User: The target is a XylS/AraC family transcriptional activator of the 4-hydroxyphenylacetate 3-monooxygenase operon, from Enterobacteriaceae. The binder is a nanobody, and each chain is numbered sequentially.

Target: MEQLPGREHTLTLLAQAVFTLLLRNAKLDDHAASGMRGELKLFQRFNMLIESHFHQHWTVPDYANELHITESRLTDICRRFANRPPKRLIFDRQLREAKRLLLFSDNAVNNIAWQLGFKDPAYFARFFNRLVGCSPSAYRAKKVPVT

Starting binder: EVQLVESGGGVVQPGGSLRLSCAASGFDFHLDDMHWVRQAPGKGPEWVSSIDLIFDTILYADSVKGRFTISRDNSKNTLYLQMNSLRPEDTALYYCARTRLEILTLSRDLSYLDYSSQGTLVTVSS

Structure prediction before any mutation:
């Protein structure tokens, strides 16, 4: 077995997630277990859609429509599998890209906000500060690595 | 232009119910923290409830917990307050508010909020 630190950590997290789901499915009847597997597939598709569309003006309803489910059902799925609302998962992906653009480009903060789907840069600054602990401008000025 | 317009106030008997609405325009409502604040006759303003944009966390003042329900409909840019089991001490002018955009953290500090100019009056009397 390869002993690469990043690969081992990733495999361990995936194994823990699969093991946890298998144990919980074994304690559920077959009907409930089938429903949970279907919802897990929807959650995985949601994450794939986020990767494809995080830089566009897609809202939570846009993702729910693409998945052919209600926003309420998408919310329940995201809380079950990620313990987070769907818009927080979208924000997390946007945040990773925001950090990259702040550190590795000269793009103005306002333009970064627009590229990531924020119509008003002040909302981008607020959300960035709540998730990171400093403003986008302060983050760029400190040259803090993306984590 | 940012606008917040409340409606749904009125006179009810103790134990009654009202639903307040706050129509919002001129900002990205689905990305904002929203609040209800009330001011009883002869008293200072009192924070009632908030809904957080980041965590979708709902907070209530102890005096209204279990009786009031805050909600919002982002498709209609409308904030709601469902008030049940109303008491005479709930009599107040009710305002909706948003956190001032320059304030980066969620706060119950009333000085950090932007309010409508009018509010909607709720009177609970027997």
């Amino acid at each position: 077995m390869e002993q690469l630190p990043g690969r081992e950590h990733t495999l361990t997290l995936l194994a823990q997630a699969v093991f946890t789901l298998l144990l919980r499915n074994a304690k559920l009847d077959d009907h409930a277990a089938s429903g949970m597997r279907g919802e897990l597939k929807l959650f995985q598709r949601f994450n794939m859609l986020i990767e494809s569309h995080f830089h566009q003006h897609w809202t939570v309803p846009d993702y729910a429509n693409e998945l052919h489910i209600t926003e309420s059902r998408l919310t329940d799925i995201c809380r079950r599998f990620a313990n987070r609302p769907p818009k927080r998962l979208i924000f997390d992906r946007q945040l990773r890209e925001a950090k990259r653009l702040l550190l590795f480009s000269d793009n103005a903060v306002n333009n970064i906000a627009w590229q990531l789907g924020f119509k008003d840069p002040a909302y981008f600054a607020r959300f960035f500060n709540r998730l990171v602990g400093c403003s986008p401008s302060a983050y760029r000025a400190k040259k803090v690595p993306v984590t | 232009e940012v606008q917040l317009v409340e409606s749904g106030g009125g006179v009810v008997q103790p134990g009654g119910s009202l639903r307040l609405s706050c129509a919002a325009s001129g900002f990205d409502f689905h990305l904002d923290d929203m609040h209800w604040v009330r001011q009883a006759p002869g008293k200072g303003p009192e924070w009632v409830s908030s809904i957080d944009l980041i965590f979708d966390t709902i907070l209530y003042a102890d005096s209204v917990k279990g009786r009031f329900t805050i909600s919002r409909d982002n498709s209609k840019n409308t904030l709601y307050l469902q008030m049940n089991s109303l008491r005479p001490e709930d009599t107040a002018l009710y305002y909706c508010a948003r956190t001032r955009l320059e304030i980066l953290t969620l706060s119950r500090d009333l000085s950090y909020l932007d309010y409508s100019s009018q509010g909607t009056l709720v009177t609970v009397s027997s």

Where do they meet?

Model: At a site of helices and loops, where the target presents aromatic F91, F118 and Y123 alongside positively charged K87, R126 and R130. All structures and effects on binding here are computed, not measured.

User: On the binder, I54 rests against target F91 and R130, and D56 forms a salt bridge with target K87. After I to Y at position 54 and D to I at position 56, does binding go down?

Model: Yes, predicted binding goes down. The mutant has no reliable pose, but isoleucine cannot keep the salt bridge, and tyrosine may crowd its neighbours.

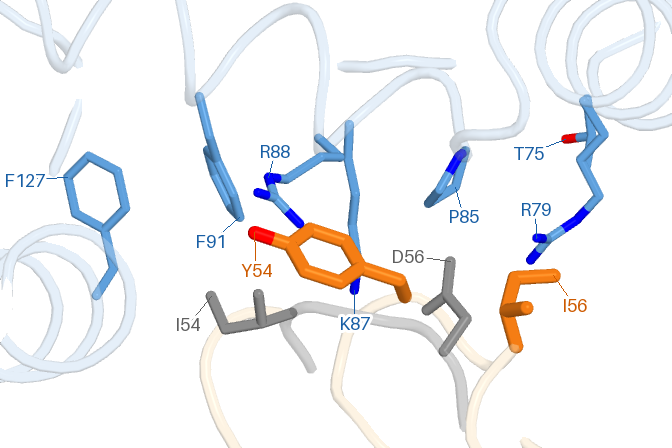
Mutations I to Y at position 54 and D to I at position 56, overlaid on the earlier pose near target K87 and F91, with old side chains gray, new ones orange and target residues blue. These views use one predicted model apiece and draw its polar contacts as dashes; the text counts only contacts that most of the models share.

User: What would you expect from D to N at position 33 and D to L at position 56? These aspartates pair with target R130 and K87, respectively.

Model: Expect weaker binding. The new contacts are uncertain, but both mutations remove a negative charge facing a positive one, a plausible cost.

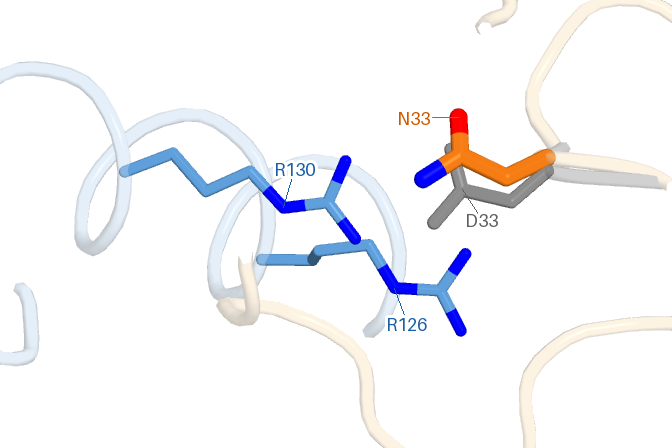
D to N at position 33, overlaid on the earlier pose beside target R126 and R130.

User: Binder L31 sits against target F91, F118 and Y123, while I103 has a backbone hydrogen bond with target R126. Would L to E at position 31 and I to Q at position 103 hurt?

Model: Yes, they are predicted to hurt. No dependable pose emerges, though burying a carboxylate among aromatic rings is probably unfavorable.

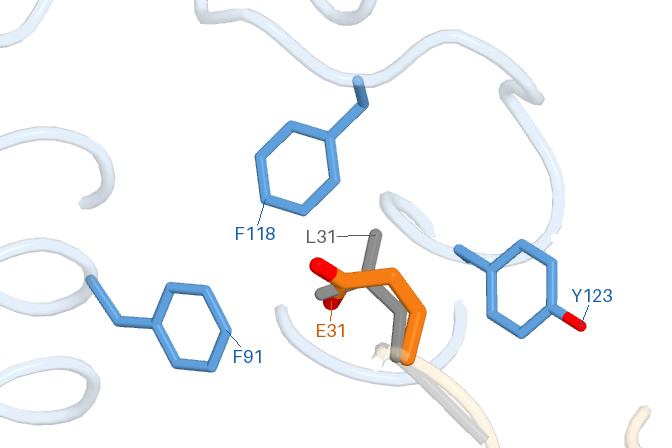
L to E at position 31, overlaid on the earlier pose among target F91, F118 and Y123.

User: Binder D33 pairs with target R130, and L101 lies against target A122 and Y123. Can I order D to N at position 33 with L to P at position 101 without losing binding?

Model: No, predicted binding drops, and the placement is uncertain. The missing charge could be responsible, as could proline restricting the loop's backbone.

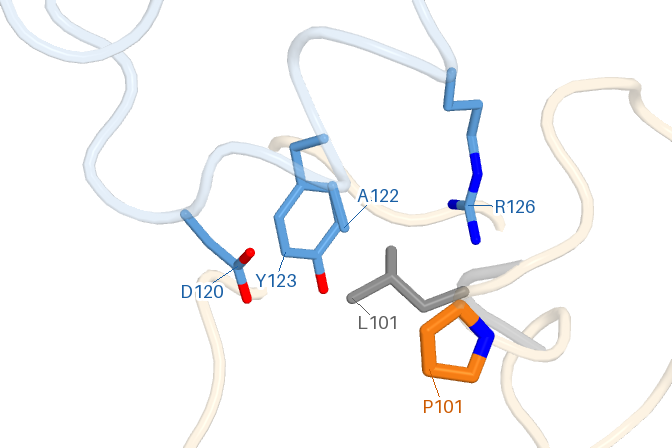
L to P at position 101, overlaid on the earlier pose near target A122 and Y123.

User: Binder D28 only grazes target K119, D120 and Y123, while L31 meets the aromatic patch. After D to W at position 28 and L to N at position 31, does binding fall?

Model: Yes, it falls in the prediction, with no trustworthy pose. Polar asparagine may suit the aromatic patch poorly, but its effect cannot be separated from tryptophan's.

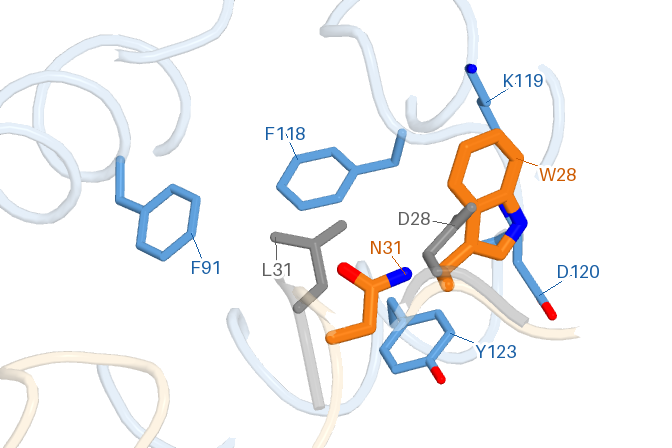
L to N at position 31 and D to W at position 28, overlaid on the earlier pose near target F118, K119 and Y123.

User: What would you expect from L to V at position 31, on those same rings, plus F to D at position 55, where phenylalanine just brushes target R88?

Model: Expect weaker binding, with unsettled geometry. Valine is hydrophobic but shorter, so it may not reach the rings. The new aspartate could also contribute.

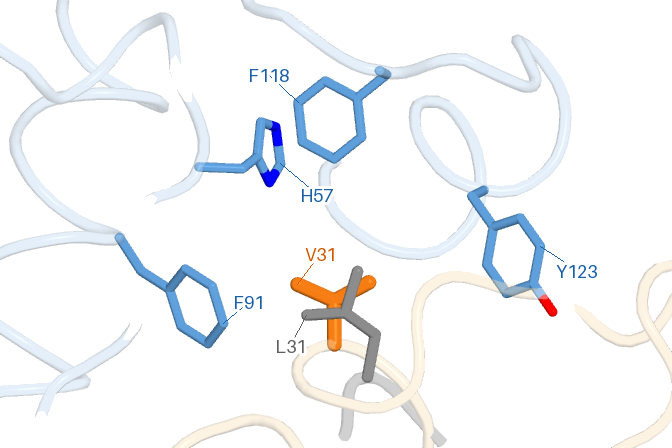
L to V at position 31, with target H57, F91, F118 and Y123.

User: Binder T99 has a backbone hydrogen bond with target R126. Binder L104 has one with target R130 and lies against A125, R126 and N129. Would T to E at position 99 and L to Q at position 104 hurt?

Model: Yes, they are predicted to hurt, so the starting design remains the incumbent, the best so far. Without a reliable pose, the contacts offer no explanation.

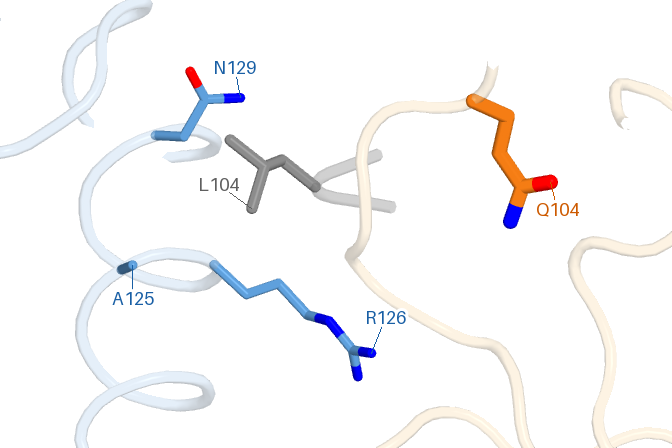
L to Q at position 104, overlaid on the earlier pose beside target A125, R126 and N129.

User: Binder D28 and F55 make only glancing contacts. Can I order D to M at position 28 and F to L at position 55 without losing binding?

Model: Yes, predicted binding improves greatly, and this mutant becomes the incumbent. M28 nestles against target H57, F118, K119 and Y123, and L55 meets target R130. Binder H30 gains a hydrogen bond to target H57 and binder D52 settles against target R130, although binder I54 leaves target F91. Flexible, nonpolar methionine plausibly suits the aromatic surface better than an aspartate near target D120, but either mutation could drive the gain.

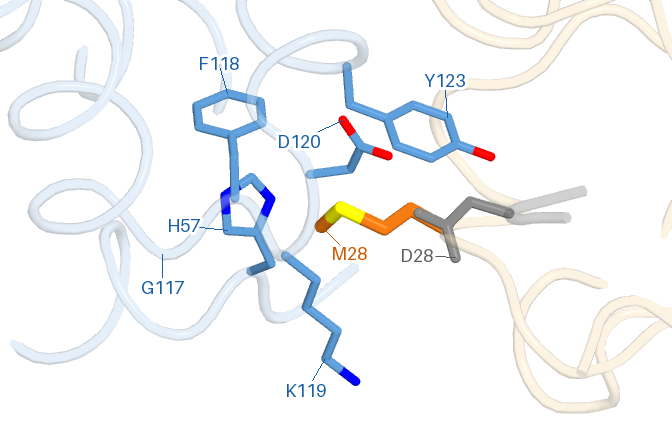
D to M at position 28, with target H57, F118, K119 and Y123.

User: In this incumbent, L104 still lies along target A125, R126 and N129, and L106 skims target R130. After L to G at position 104 and L to F at position 106, does binding go down?

Model: Yes, computed binding goes down sharply, and the pose is uncertain. Glycine removes the side chain lying on that helix and may loosen the binder's loop.

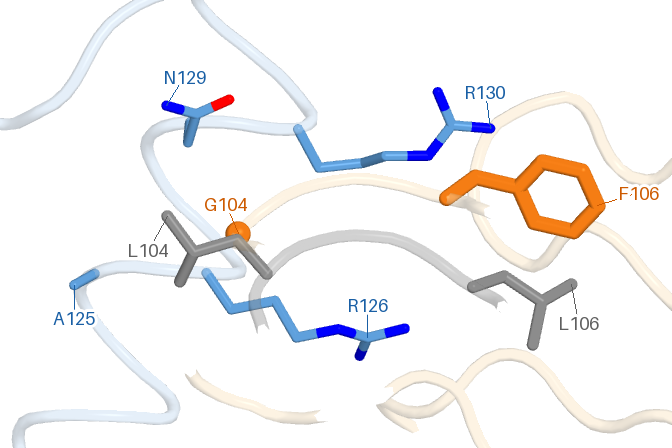
L to G at position 104 and L to F at position 106, with target A125, R126, N129 and R130.

User: What would you expect from D to S at position 52, which now forms a salt bridge with target R130, plus L to Y at position 104, on that same helix?

Model: Expect much weaker binding. There is no firm pose to inspect, but serine gives up the charge pair, and a rigid ring may fit poorly at 104.

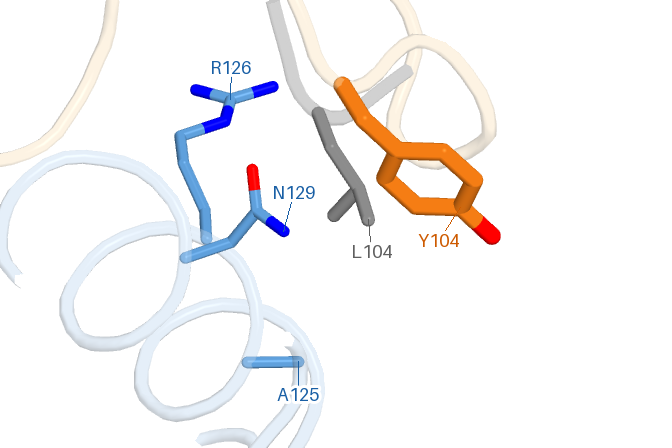
L to Y at position 104, overlaid on the earlier pose near target A125, R126 and N129.

User: Binder L31 now touches target F91, F118, Y123 and F127, and L101 touches target D120, A122 and Y123. Would L to I at position 31 and L to F at position 101 hurt?

Model: Yes, they are predicted to hurt badly, leaving no credible pose. Both replacements are hydrophobic, which suggests that shape matters at one or both positions.

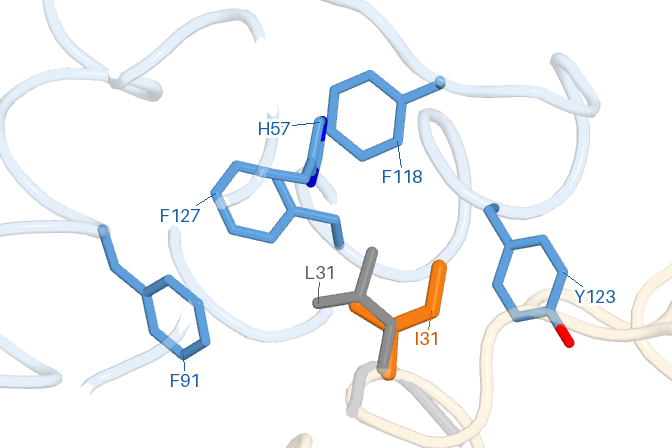
L to I at position 31, overlaid on the earlier pose among target F91, F118, Y123 and F127.

User: Can I order L to R at position 104 and L to F at position 106 without losing binding? The first leucine lies on target A125, R126 and N129, and the second hardly reaches target R130.

Model: Yes, binding is predicted to improve, and both mutations join the incumbent. R104 keeps the backbone hydrogen bond with target R130 but loses leucine's close packing, while F106 stays peripheral, so the contacts do not explain the gain. The earlier glycine mutant also carries F106, so the predictions clearly prefer arginine to glycine at 104.

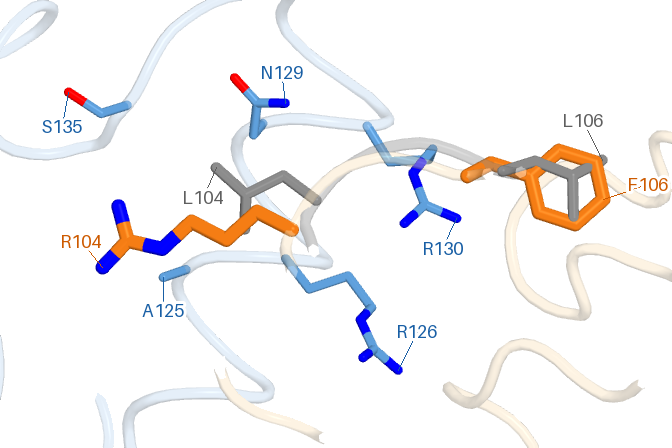
L to R at position 104 and L to F at position 106, with target A125, R126, N129, R130 and S135.

User: Binder F27 grazes target Y123, and L53 has a backbone hydrogen bond with target K87. After F to M at position 27 and L to G at position 53, does binding go down?

Model: No, predicted binding goes up instead, making this the incumbent. M27 remains marginal, and G53 keeps the hydrogen bond, which needs no side chain at 53. Binder I54 loses a backbone hydrogen bond with target K87, but binder R72 also ceases to sit near that lysine. Less repulsion between those positive charges may help, though neither mutation is isolated.

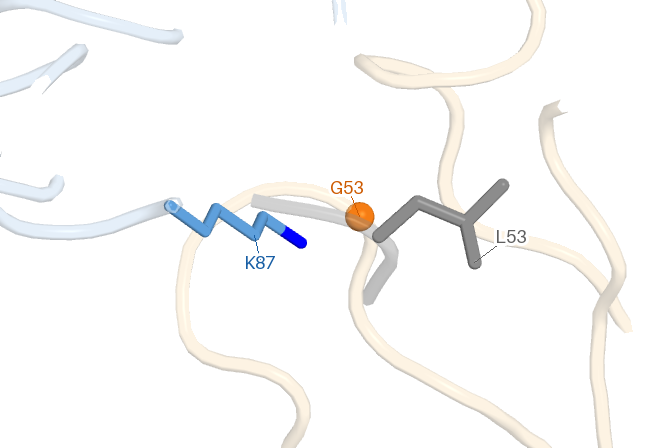
L to G at position 53, with target K87.

User: What would you expect from L to F at position 101 and R to Y at position 104? L101 contacts target D120, A122 and Y123, while R104 now touches target A125 and retains its bond with target R130.

Model: Expect far weaker binding. Neither new ring holds a consistent contact with the target. Each also appears in an earlier weakened mutant, suggesting that this loop accommodates aromatics poorly at one or both positions.

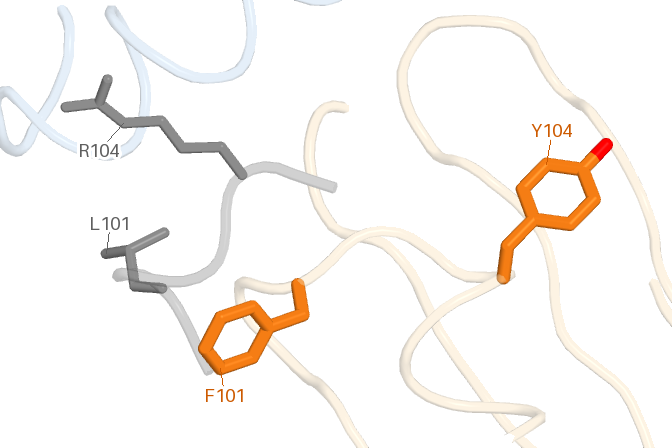
L to F at position 101 and R to Y at position 104, with the old binder overlaid on the new pose and no target residue close enough to draw.

User: Binder M28 contacts target H57, F118, K119 and Y123, with a backbone hydrogen bond to the last. Would M to H at position 28 hurt, together with L to G at position 101, beside target D120, A122 and Y123?

Model: Yes, the pair is predicted to hurt. H28 keeps target H57 and Y123 and hydrogen-bonds to the K119 backbone, but loses F118. G101 trades side-chain packing for a backbone hydrogen bond with target R126. Binder M27 gains contact with target K119, while binder R98 loses its hydrogen bond to target Y123. The new contacts probably fail to repay the lost nonpolar packing.

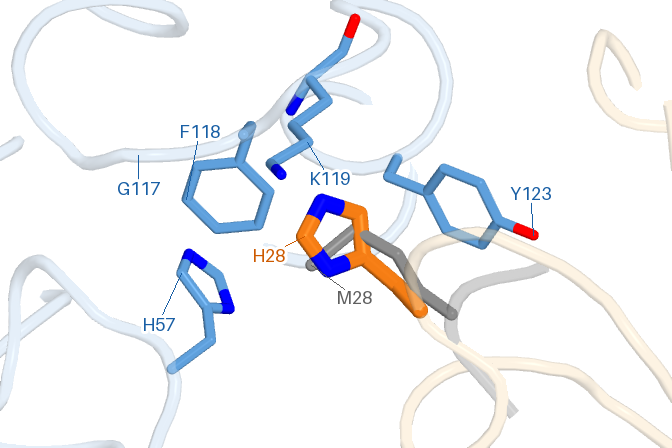
M to H at position 28, with target H57, F118, K119 and Y123.

User: Binder D56 pairs with target K87, and I103 has its backbone bond with target R126. Can I order D to Y at position 56 and I to E at position 103 without losing binding?

Model: No, binding is expected to drop. Y56 leans on target K87 without a salt bridge, and E103 keeps the backbone bond. Binder L101 gains a backbone bond with target R126, while binder D52 loses its packing against target R130. The missing charge pair at 56 is a likely cost.

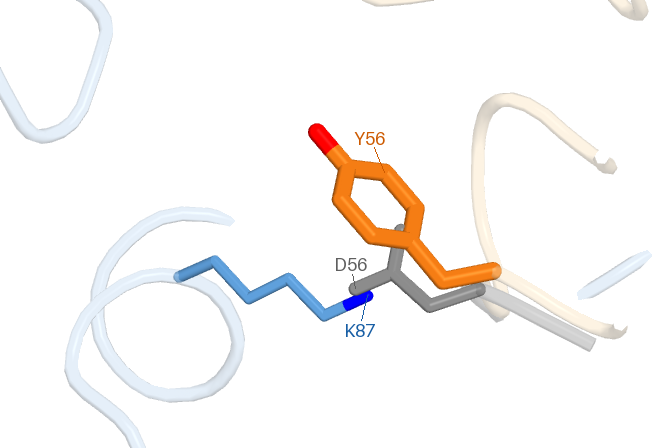
D to Y at position 56, with target K87.

User: Binder I54 now lies against target F127, R130 and L131, and L55 against target R130. After I to E at position 54 and L to Y at position 55, does binding fall?

Model: Yes, modelled binding falls steeply. E54 touches target F91 and forms a salt bridge with R130, while Y55 meets target R88 and L131. Binder T105 gains a backbone bond with target R130, but binder D52 loses its salt bridge and packing there, and binder R100 loses its backbone bond with target R126. Glutamate may merely displace an existing charge partner while sacrificing hydrophobic contact.

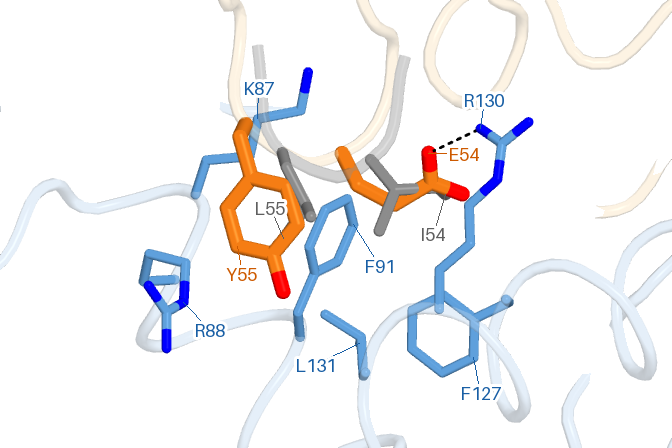
I to E at position 54 and L to Y at position 55, with target R88, F91, F127, R130 and L131.

User: Binder H30 hydrogen-bonds to target H57 and rests against it and T59, while G53 has its backbone bond with target K87. What would you expect from H to N at position 30 and G to E at position 53?

Model: Expect much weaker binding. N30 retains only target T59, while E53 keeps its bond and adds packing and a salt bridge with target K87. Losing the contact with target H57, or glycine's backbone freedom, may outweigh that new pair.

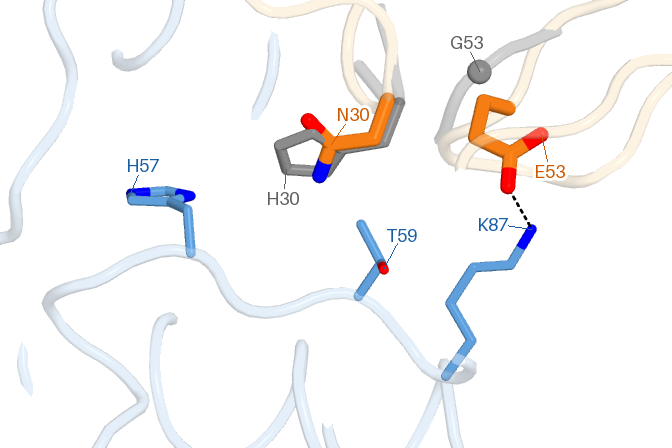
H to N at position 30 and G to E at position 53, with target H57, T59 and K87.

User: Which design comes out best overall?

Model: The incumbent carrying M27, M28, G53, L55, R104 and F106. It is predicted to bind far better than the start, and its interface is modelled with confidence.

Final binder: EVQLVESGGGVVQPGGSLRLSCAASGMMFHLDDMHWVRQAPGKGPEWVSSIDGILDTILYADSVKGRFTISRDNSKNTLYLQMNSLRPEDTALYYCARTRLEIRTFSRDLSYLDYSSQGTLVTVSS

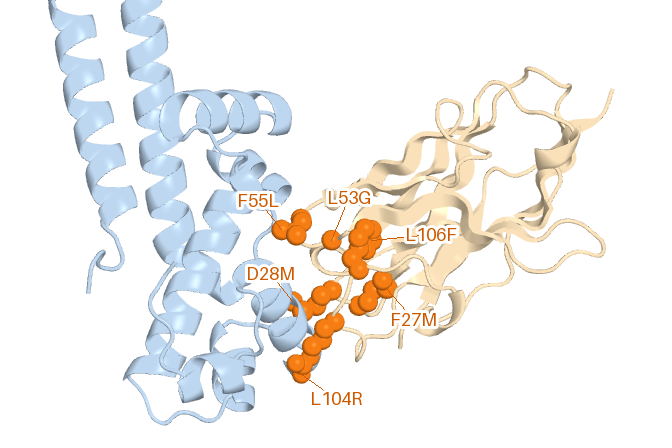
The whole final complex, with the target pale blue, the binder pale orange and side chains that differ from the start as orange spheres.

User: What does this target want from a binder?

Model: The predictions favor well-fitted nonpolar side chains on the target's aromatic surface: methionine at binder position 28, leucine at 31 and 101, and isoleucine at 54. Beside them, binder H30 hydrogen-bonds to target H57, and binder D32 and R98 to target Y123.

They also favor aspartates facing the positive charges: binder D32 with target R126, binder D33 and D52 with target R130, and binder D56 with target K87. Backbone hydrogen bonds at binder positions 53, 100, 103 and 104 engage those same target residues. The best combination has glycine at 53, leucine at 55 and arginine at 104.

They disfavor mutants that neutralize D33, D52 or D56, put polar or beta-branched residues at 31, or place glycine or aromatic rings at 101 and 104. A new salt bridge is no assurance of a predicted gain when other contacts are lost. Because the mutations come in pairs, most of these single-position preferences remain inferences.